Substitutions in a nanobody designed against SepF

The target was the cell division protein SepF, from environmental samples, and the sequence used may represent a single domain.

Target sequence: MIVHRAVLDDITGIPDILDWLSDGDIVILEMSRLLTAETELKMAVDKIQSFVEADMAGEVIRLGQSRLLLLPSTFDISEGESFAY

Starting nanobody, numbered sequentially along the chain: QVQLVESGGGLVQAGGSLRLSCAASGFINRLFTRGWYRQAPGKEREFVAAINLFGTSTYYADSVKGRFTISRDNAKNTVYLQMNSLKPEDTAVYYCAVSRRFIALTPSEYDYWGQGTQVTVSS

A model of the two together, with the target as the first chain:
Amino acid sequence: MIVHRAVLDDITGIPDILDWLSDGDIVILEMSRLLTAETELKMAVDKIQSFVEADMAGEVIRLGQSRLLLLPSTFDISEGESFAY
Amino acid sequence: QVQLVESGGGLVQAGGSLRLSCAASGFINRLFTRGWYRQAPGKEREFVAAINLFGTSTYYADSVKGRFTISRDNAKNTVYLQMNSLKPEDTAVYYCAVSRRFIALTPSEYDYWGQGTQVTVSS
């Protein structure tokens, strides 16, 4: 099981991301290069959500301002409390 | 278990301004689109504005475009609606909502709704 850190340059990178998830790996995906290309951003997120959430029962989760965390179905996310500091 | 709480409603004279806030509690990082809807007495709930996951795209009903601005502060899990140049026809209960969809423009696409906050614009 591998955690991949990747940058999505355009929608042609999506098949490789989906292959990693199919292998049971985790992906941290930087979306910042698509944030000014709304149509391509929508297409990319729609494809990722359809595969991850609908097809494999995984999770798509926002990380920070420009990233997505993609989890295969073998992982759950804990809804954490805020930590005291 | 997501909860949404609207605030900032009230009575204002025509031409005035209000800023609505919608604070979310619970884990909302899987919930992507934030939106505002409104409902006047005897009418169906209507779309007002929406903002996408990253804050890069905003959508407005024609009736509010140029007067209302939606924004979000992801660090505070809060979305805002700045309402300027208010008119009596803006009088309604304003609801915030959140969706798992990247873009959601219809009520059926939204997964959680707030209780609403009353906005009343007097002439």

Every structure described here, and every gain, loss or lack of effect, was estimated computationally rather than measured.

The first variant, F27R/R30H, was predicted to bind about as well as the starting design. In CDR1, Phe27 had rested against target Ile61, Ile77 and Glu79, and Arg30 had formed a salt bridge with Glu79. The variant could not be placed confidently on the target, so its contacts offered no explanation. The starting design remained the current lead.

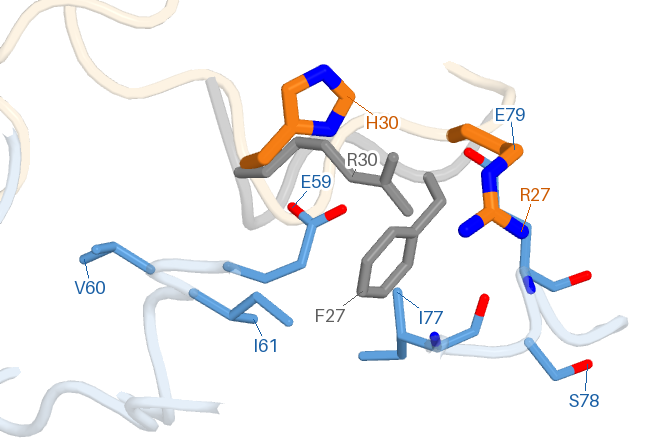
F27R/R30H overlaid on the earlier pose near target Ile61, Ile77 and Glu79, with old side chains in gray, new ones in orange and target residues in blue. The close-ups each come from a single predicted structure, whose polar contacts are dashed; the text follows the consensus of the predictions, so the two can differ.

L53F/T56R, in CDR2, was likewise neutral by the score. Phe53 kept the leucine's contact with target Arg62 and also reached Gln65, while Arg56 stayed against target Leu35 and added a hydrogen bond to its backbone. Binder Leu31 and Phe32 engaged Arg62 as framework Arg72 and Asn74 withdrew from it. These exchanges brought no net benefit, and neither substitution was kept.

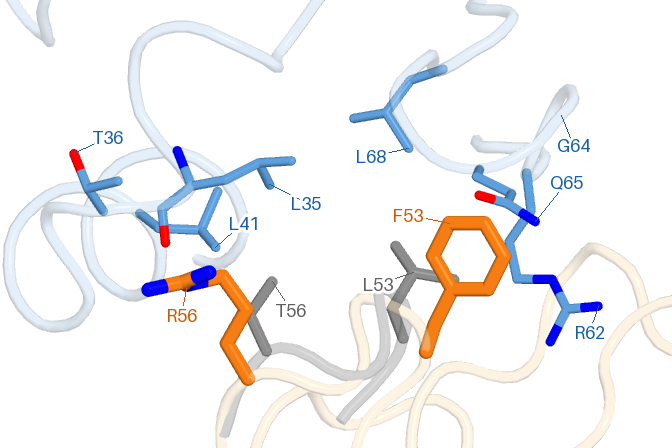
L53F/T56R beside target Leu35, Arg62 and Gln65.

L53Q was predicted to stabilize the complex. Gln53 lay against target Arg62, as leucine had, but the surrounding contacts changed. The backbones of binder Ile28 and Leu31 gained hydrogen bonds to Arg62, Phe32 packed against it, and the like-charged Arg72 moved away, while Asn74 lost contact and Asn29 gave up a hydrogen bond. A polar amide may suit the edge of an arginine better than leucine does, although the neutral L53F/T56R had produced much of the same rearrangement. This variant became the current lead.

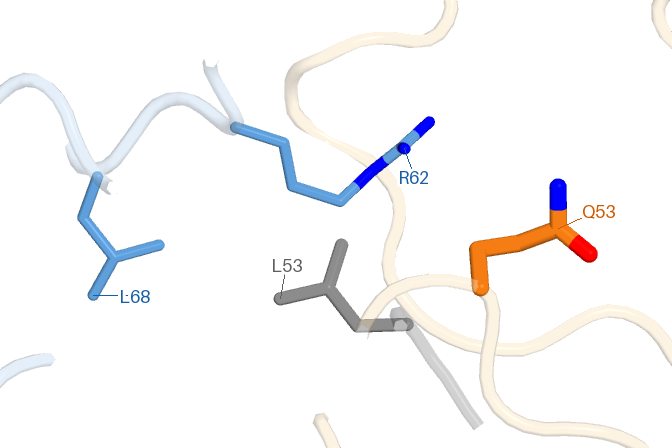
L53Q beside target Arg62 and Leu68.

R30L/F54Q was predicted to bind much more weakly and was discarded. In the current lead, Arg30 paired with target Glu59, Asp76 and Glu79, and Phe54 in CDR2 occupied a patch that included target Met31, Leu35, Leu41 and Leu68. No reliable binding mode emerged for the variant. Losing either the charge or the hydrophobic ring could have been responsible.

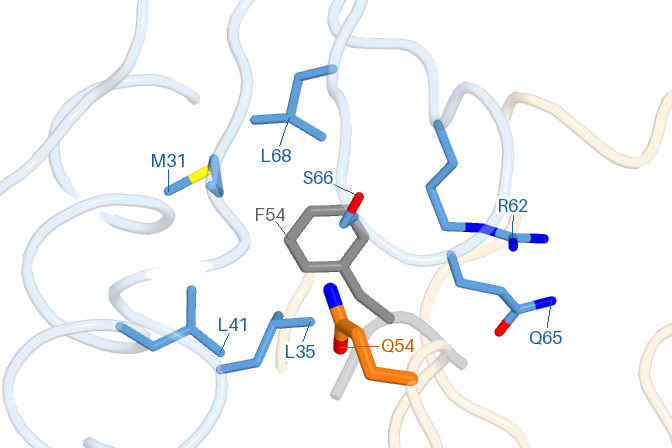
F54Q overlaid on the earlier pose among target Met31, Leu35, Leu41 and Leu68.

N29Y/R30V/L31Q/I103S was also far inferior by the score. Asn29 and Leu31 had hydrogen-bonded to target Arg62, Arg30 had engaged the acidic cluster, and Ile103 in CDR3 had leaned on target Lys42. Valine could not replace the salt bridges, and serine offered little nonpolar surface. With the variant's placement uncertain, no single substitution could be blamed, and none was retained.

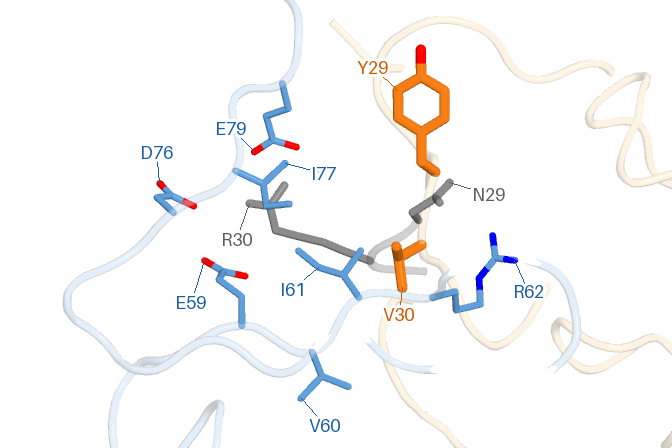
N29Y and R30V overlaid on the earlier pose near target Glu59, Arg62, Asp76 and Glu79.

R30K/I103W was predicted to bind worse and was set aside. Lysine preserved the charge at binder position 30 but lacked the broad guanidinium group with which arginine can bridge carboxylates. Tryptophan may also have been too bulky beside target Lys42. The model was too uncertain to distinguish these possibilities.

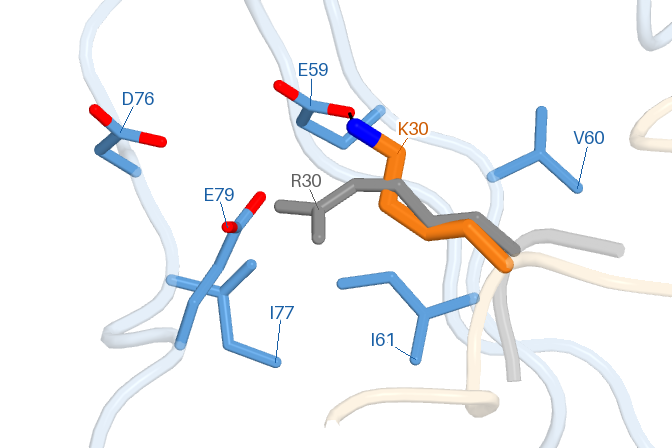
R30K beside target Glu59, Asp76 and Glu79.

F54D/S57N was predicted to destabilize the complex strongly. Phe54 had covered the hydrophobic patch, and Ser57 had hydrogen-bonded to target Glu38. The new contacts could not be resolved, but a carboxylate among leucine and methionine side chains would be costly to desolvate and was a plausible cause. The current lead was unchanged.

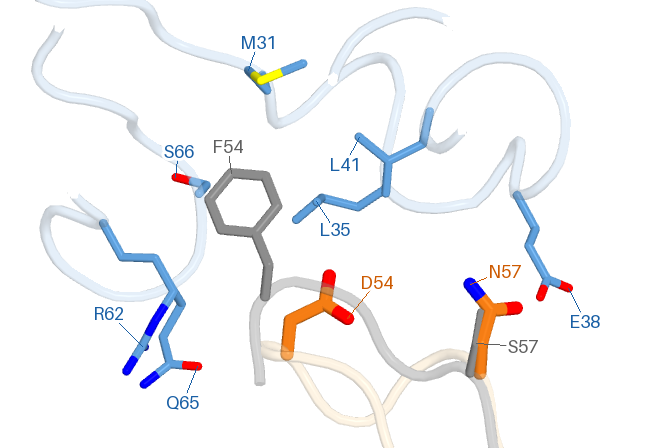
F54D/S57N overlaid on the earlier pose near target Met31, Leu35, Glu38 and Leu41.

S57G/I103L left predicted binding essentially unchanged. Gly57 gave up the hydrogen bond to target Glu38 and only grazed that residue, and framework Arg72 lost a hydrogen bond to target Gln65. Leu103 rested on target Lys42 as isoleucine had. The serine's bond thus appeared dispensable, unless the leucine compensated for it. The variant was not adopted.

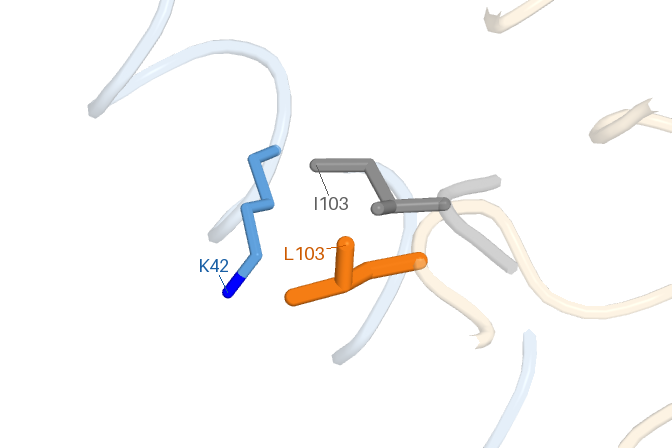
I103L beside target Lys42.

F32E/F102L was predicted to bind much more tightly. In CDR1, Phe32 had packed against target Val60, Arg62 and Leu68, whereas Glu32 formed a salt bridge with Arg62. In CDR3, Phe102 had lain on target Leu41, Lys42 and Val45, whereas Leu102 contacted Val45, Gln49, Arg62 and Leu68 and made a backbone hydrogen bond to Gln49.

The whole nanobody shifted. Phe54 reached target Val45, Gly55 formed a backbone-to-backbone hydrogen bond with target Gln65, and Thr56 bonded to target Glu38, while Phe27 left target Ile77 and Glu79. The substitutions may have cooperated, with glutamate satisfying the arginine and leucine taking over nonpolar surface vacated by Phe32. Both were carried forward in the current lead.

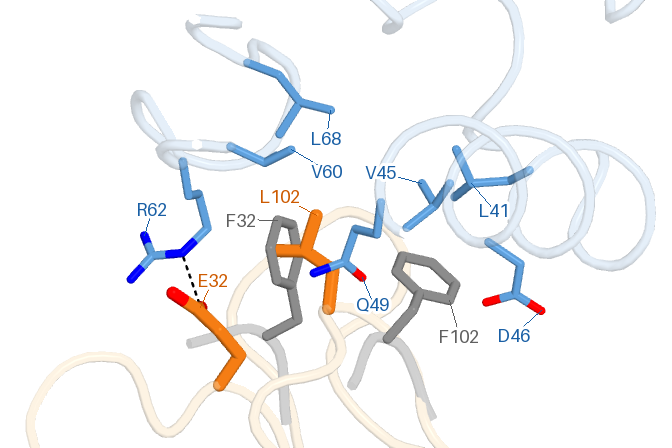
F32E/F102L beside target Val45, Gln49, Arg62 and Leu68.

T56G was predicted to bind much worse and was not kept. The hydrogen bond from Thr56 to target Glu38 disappeared, and Gly56 only brushed target Gln65. New contacts from binder Tyr59 to Glu38 and from Phe27 to target Glu79 did not make up the difference. In this background, the threonine may have helped hold CDR2 against the target.

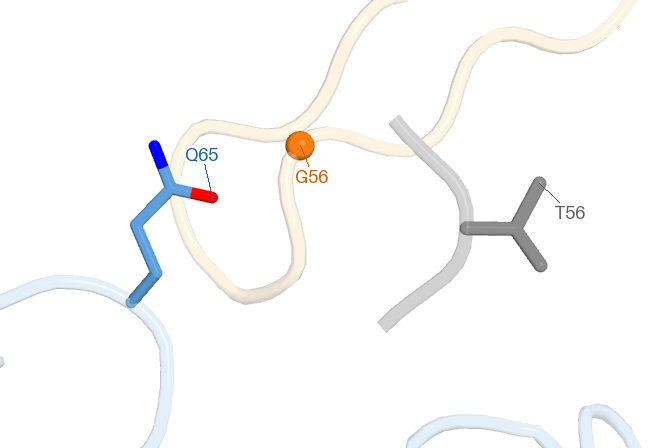
T56G near target Gln65, with the previous binder overlaid on the new pose.

I28T/F54L/T56G/S57K was superior by the score. Position 28 had no persistent target contact before or after. Leu54 covered less than the phenylalanine had, retaining target Arg62 and Ser66, and Gly56 again lacked the bond to Glu38. However, Lys57 packed against target Leu35 and hydrogen-bonded to its backbone, where Ser57 had by then made no lasting contact. Binder Glu32, Tyr59 and Ile103 also gained packing against target Arg62, Glu38 and Val45, respectively.

Since T56G alone had been strongly unfavorable, its effect evidently depended on the accompanying substitutions. Lys57 may have supplied a replacement anchor for the loop, although no variant isolated its contribution. All four substitutions entered the current lead.

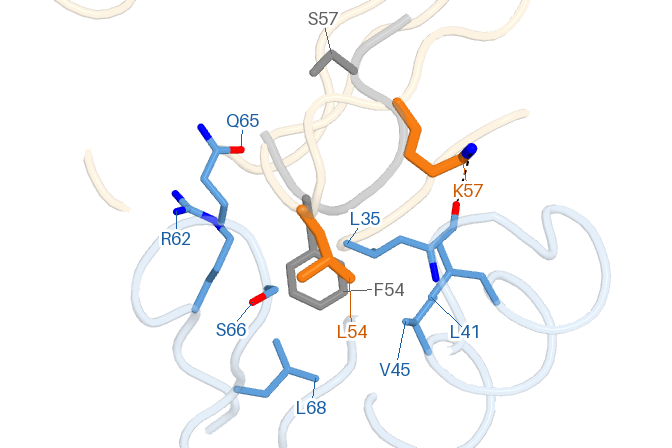
F54L and S57K near target Leu35, Leu41, Arg62 and Ser66.

N29D/R30T/G56D/L102F was predicted to destabilize the complex markedly and was discarded. Asn29 had hydrogen-bonded to target Glu79, and Arg30 had paired with Glu59 and Glu79, so the substitutions put a negative charge beside this acidic region while removing a positive one. Gly56 had offered little contact, and the site held by Leu102 may have been too tight for phenylalanine in the shifted arrangement. No dependable model was obtained to test these ideas.

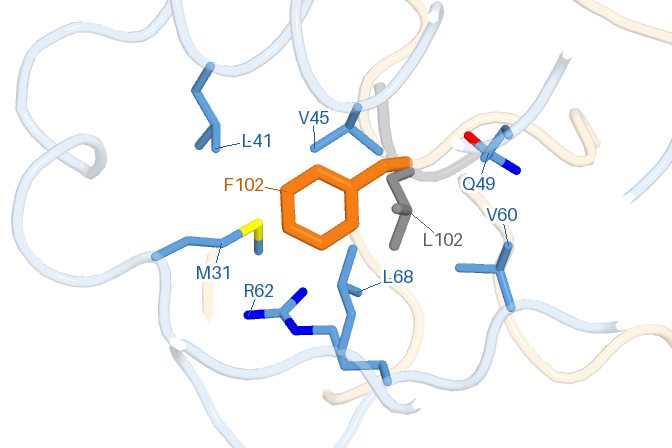
L102F among target Val45, Gln49, Val60 and Leu68.

N29L/L54G was far inferior by the score and was also dropped. Leu29 could not reproduce the asparagine's side-chain hydrogen bonding near target Glu79, and Gly54 had no side chain to lay against target Arg62 and Ser66. Either loss might have mattered, but the variant's position on the target was undetermined.

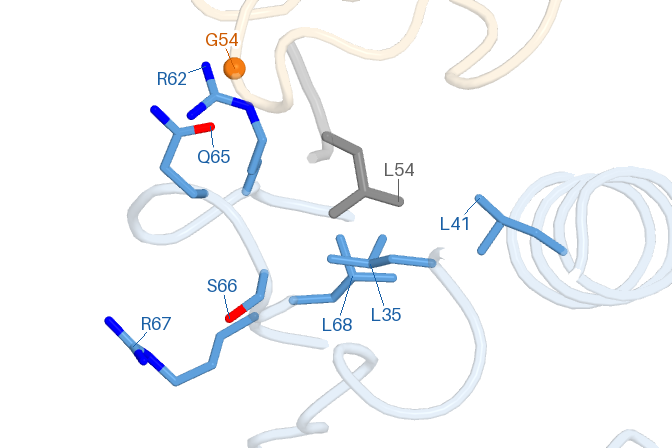
L54G overlaid on the earlier pose near target Leu35, Arg62 and Ser66.

N52I/I103L was predicted to bind better. In CDR2, Asn52 had made no consistent contact, and Ile52 only just reached target Leu41. Leu103 preserved the packing on target Leu41 and Lys42 and the backbone hydrogen bond to Lys42, but no longer touched Val45. Binder Leu54 gained contact with target Leu35. A more continuous nonpolar surface may have helped, though these small changes did not clearly explain the gain. This variant became the current lead.

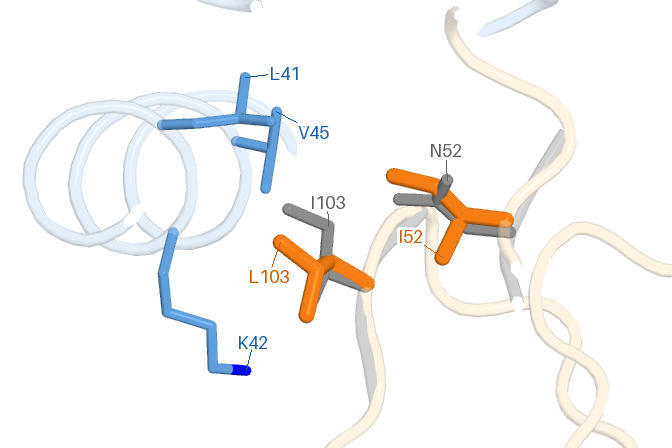
N52I/I103L beside target Leu41, Lys42 and Val45.

Y59I/L102N was predicted to bind far more weakly. Ile59 lost the tyrosine's contact with target Glu38. Asn102 retained only target Val45, giving up Leu68 and both the packing and the backbone hydrogen bond at Gln49. The nanobody shifted, with Leu31 moving onto Val45 and Gln49 and Glu32 losing its salt bridge to target Arg62. A polar side chain was probably ill suited to the site at position 102, although Y59I may have contributed. Neither was kept.

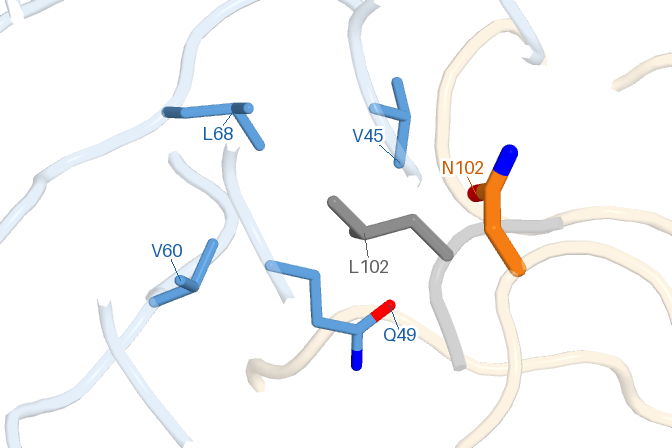
L102N beside target Val45, Gln49, Val60 and Leu68.

R30F/L54Y/K57S/L102T was predicted to bind much worse and was not adopted. It removed the charge facing target Glu59 and Glu79 and the long side chain reaching target Leu35, and placed hydroxyl groups at both leucine positions. The variant gave no trustworthy structure, and the loss could not be apportioned.

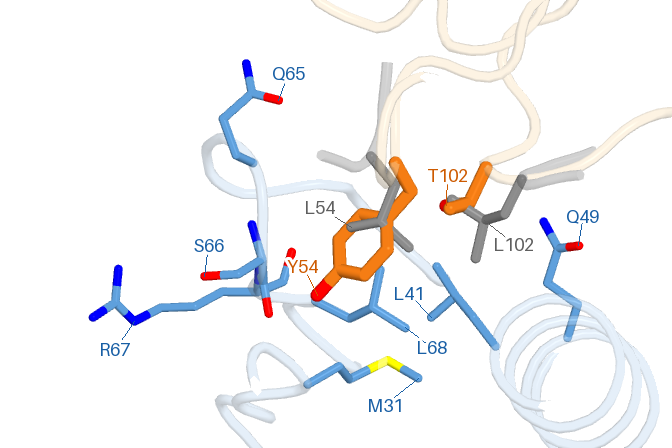
L54Y and L102T near target Met31, Leu41, Gln49 and Leu68.

The best design overall was the one produced by N52I/I103L, which differed from the start by I28T/F32E/N52I/L53Q/F54L/T56G/S57K/F102L/I103L. It was predicted to bind far more tightly than the starting nanobody, and its interface was modelled with confidence.

Final sequence: QVQLVESGGGLVQAGGSLRLSCAASGFTNRLETRGWYRQAPGKEREFVAAIIQLGGKTYYADSVKGRFTISRDNAKNTVYLQMNSLKPEDTAVYYCAVSRRLLALTPSEYDYWGQGTQVTVSS

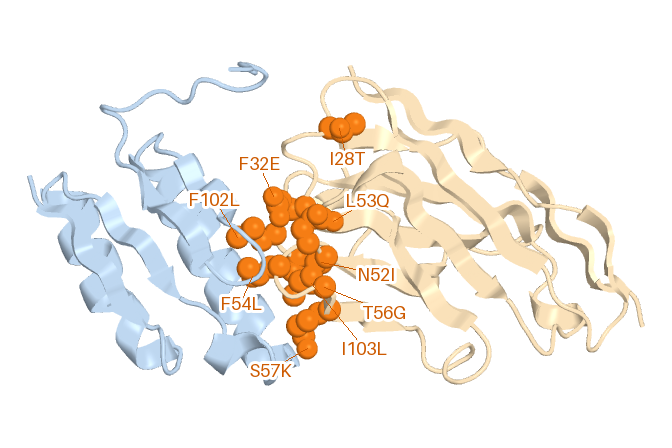
The final complex, with the target in pale blue, the binder in pale orange and side chains that differ from the start as orange spheres.

Taken together, the predictions favored a binder that combined aliphatic packing with complementary charges. Leucine at binder positions 102 and 103 covered target Leu41, Lys42, Val45 and Leu68, supported by backbone hydrogen bonds to Gln49 and Lys42. Target Arg62 was best served by Glu32, with Gln53 and a nonpolar residue at position 54 alongside. Arg30 met target Glu59 and Glu79, and every variant that replaced it lacked a confident placement, although one scored neutrally. At the edges, Lys57 reached target Leu35, the Gly55 backbone bonded to target Gln65, Tyr59 lay on target Glu38, and Glu109 paired with target Lys42.

The predictions argued against polar residues or glycine at position 54, polar residues or a return to phenylalanine at 102, serine or tryptophan at 103, and the loss of Asn29 or Arg30, though all of these were tested only in combination. Glycine at position 56 was strongly disfavored on its own and was accommodated only when neighboring residues changed with it.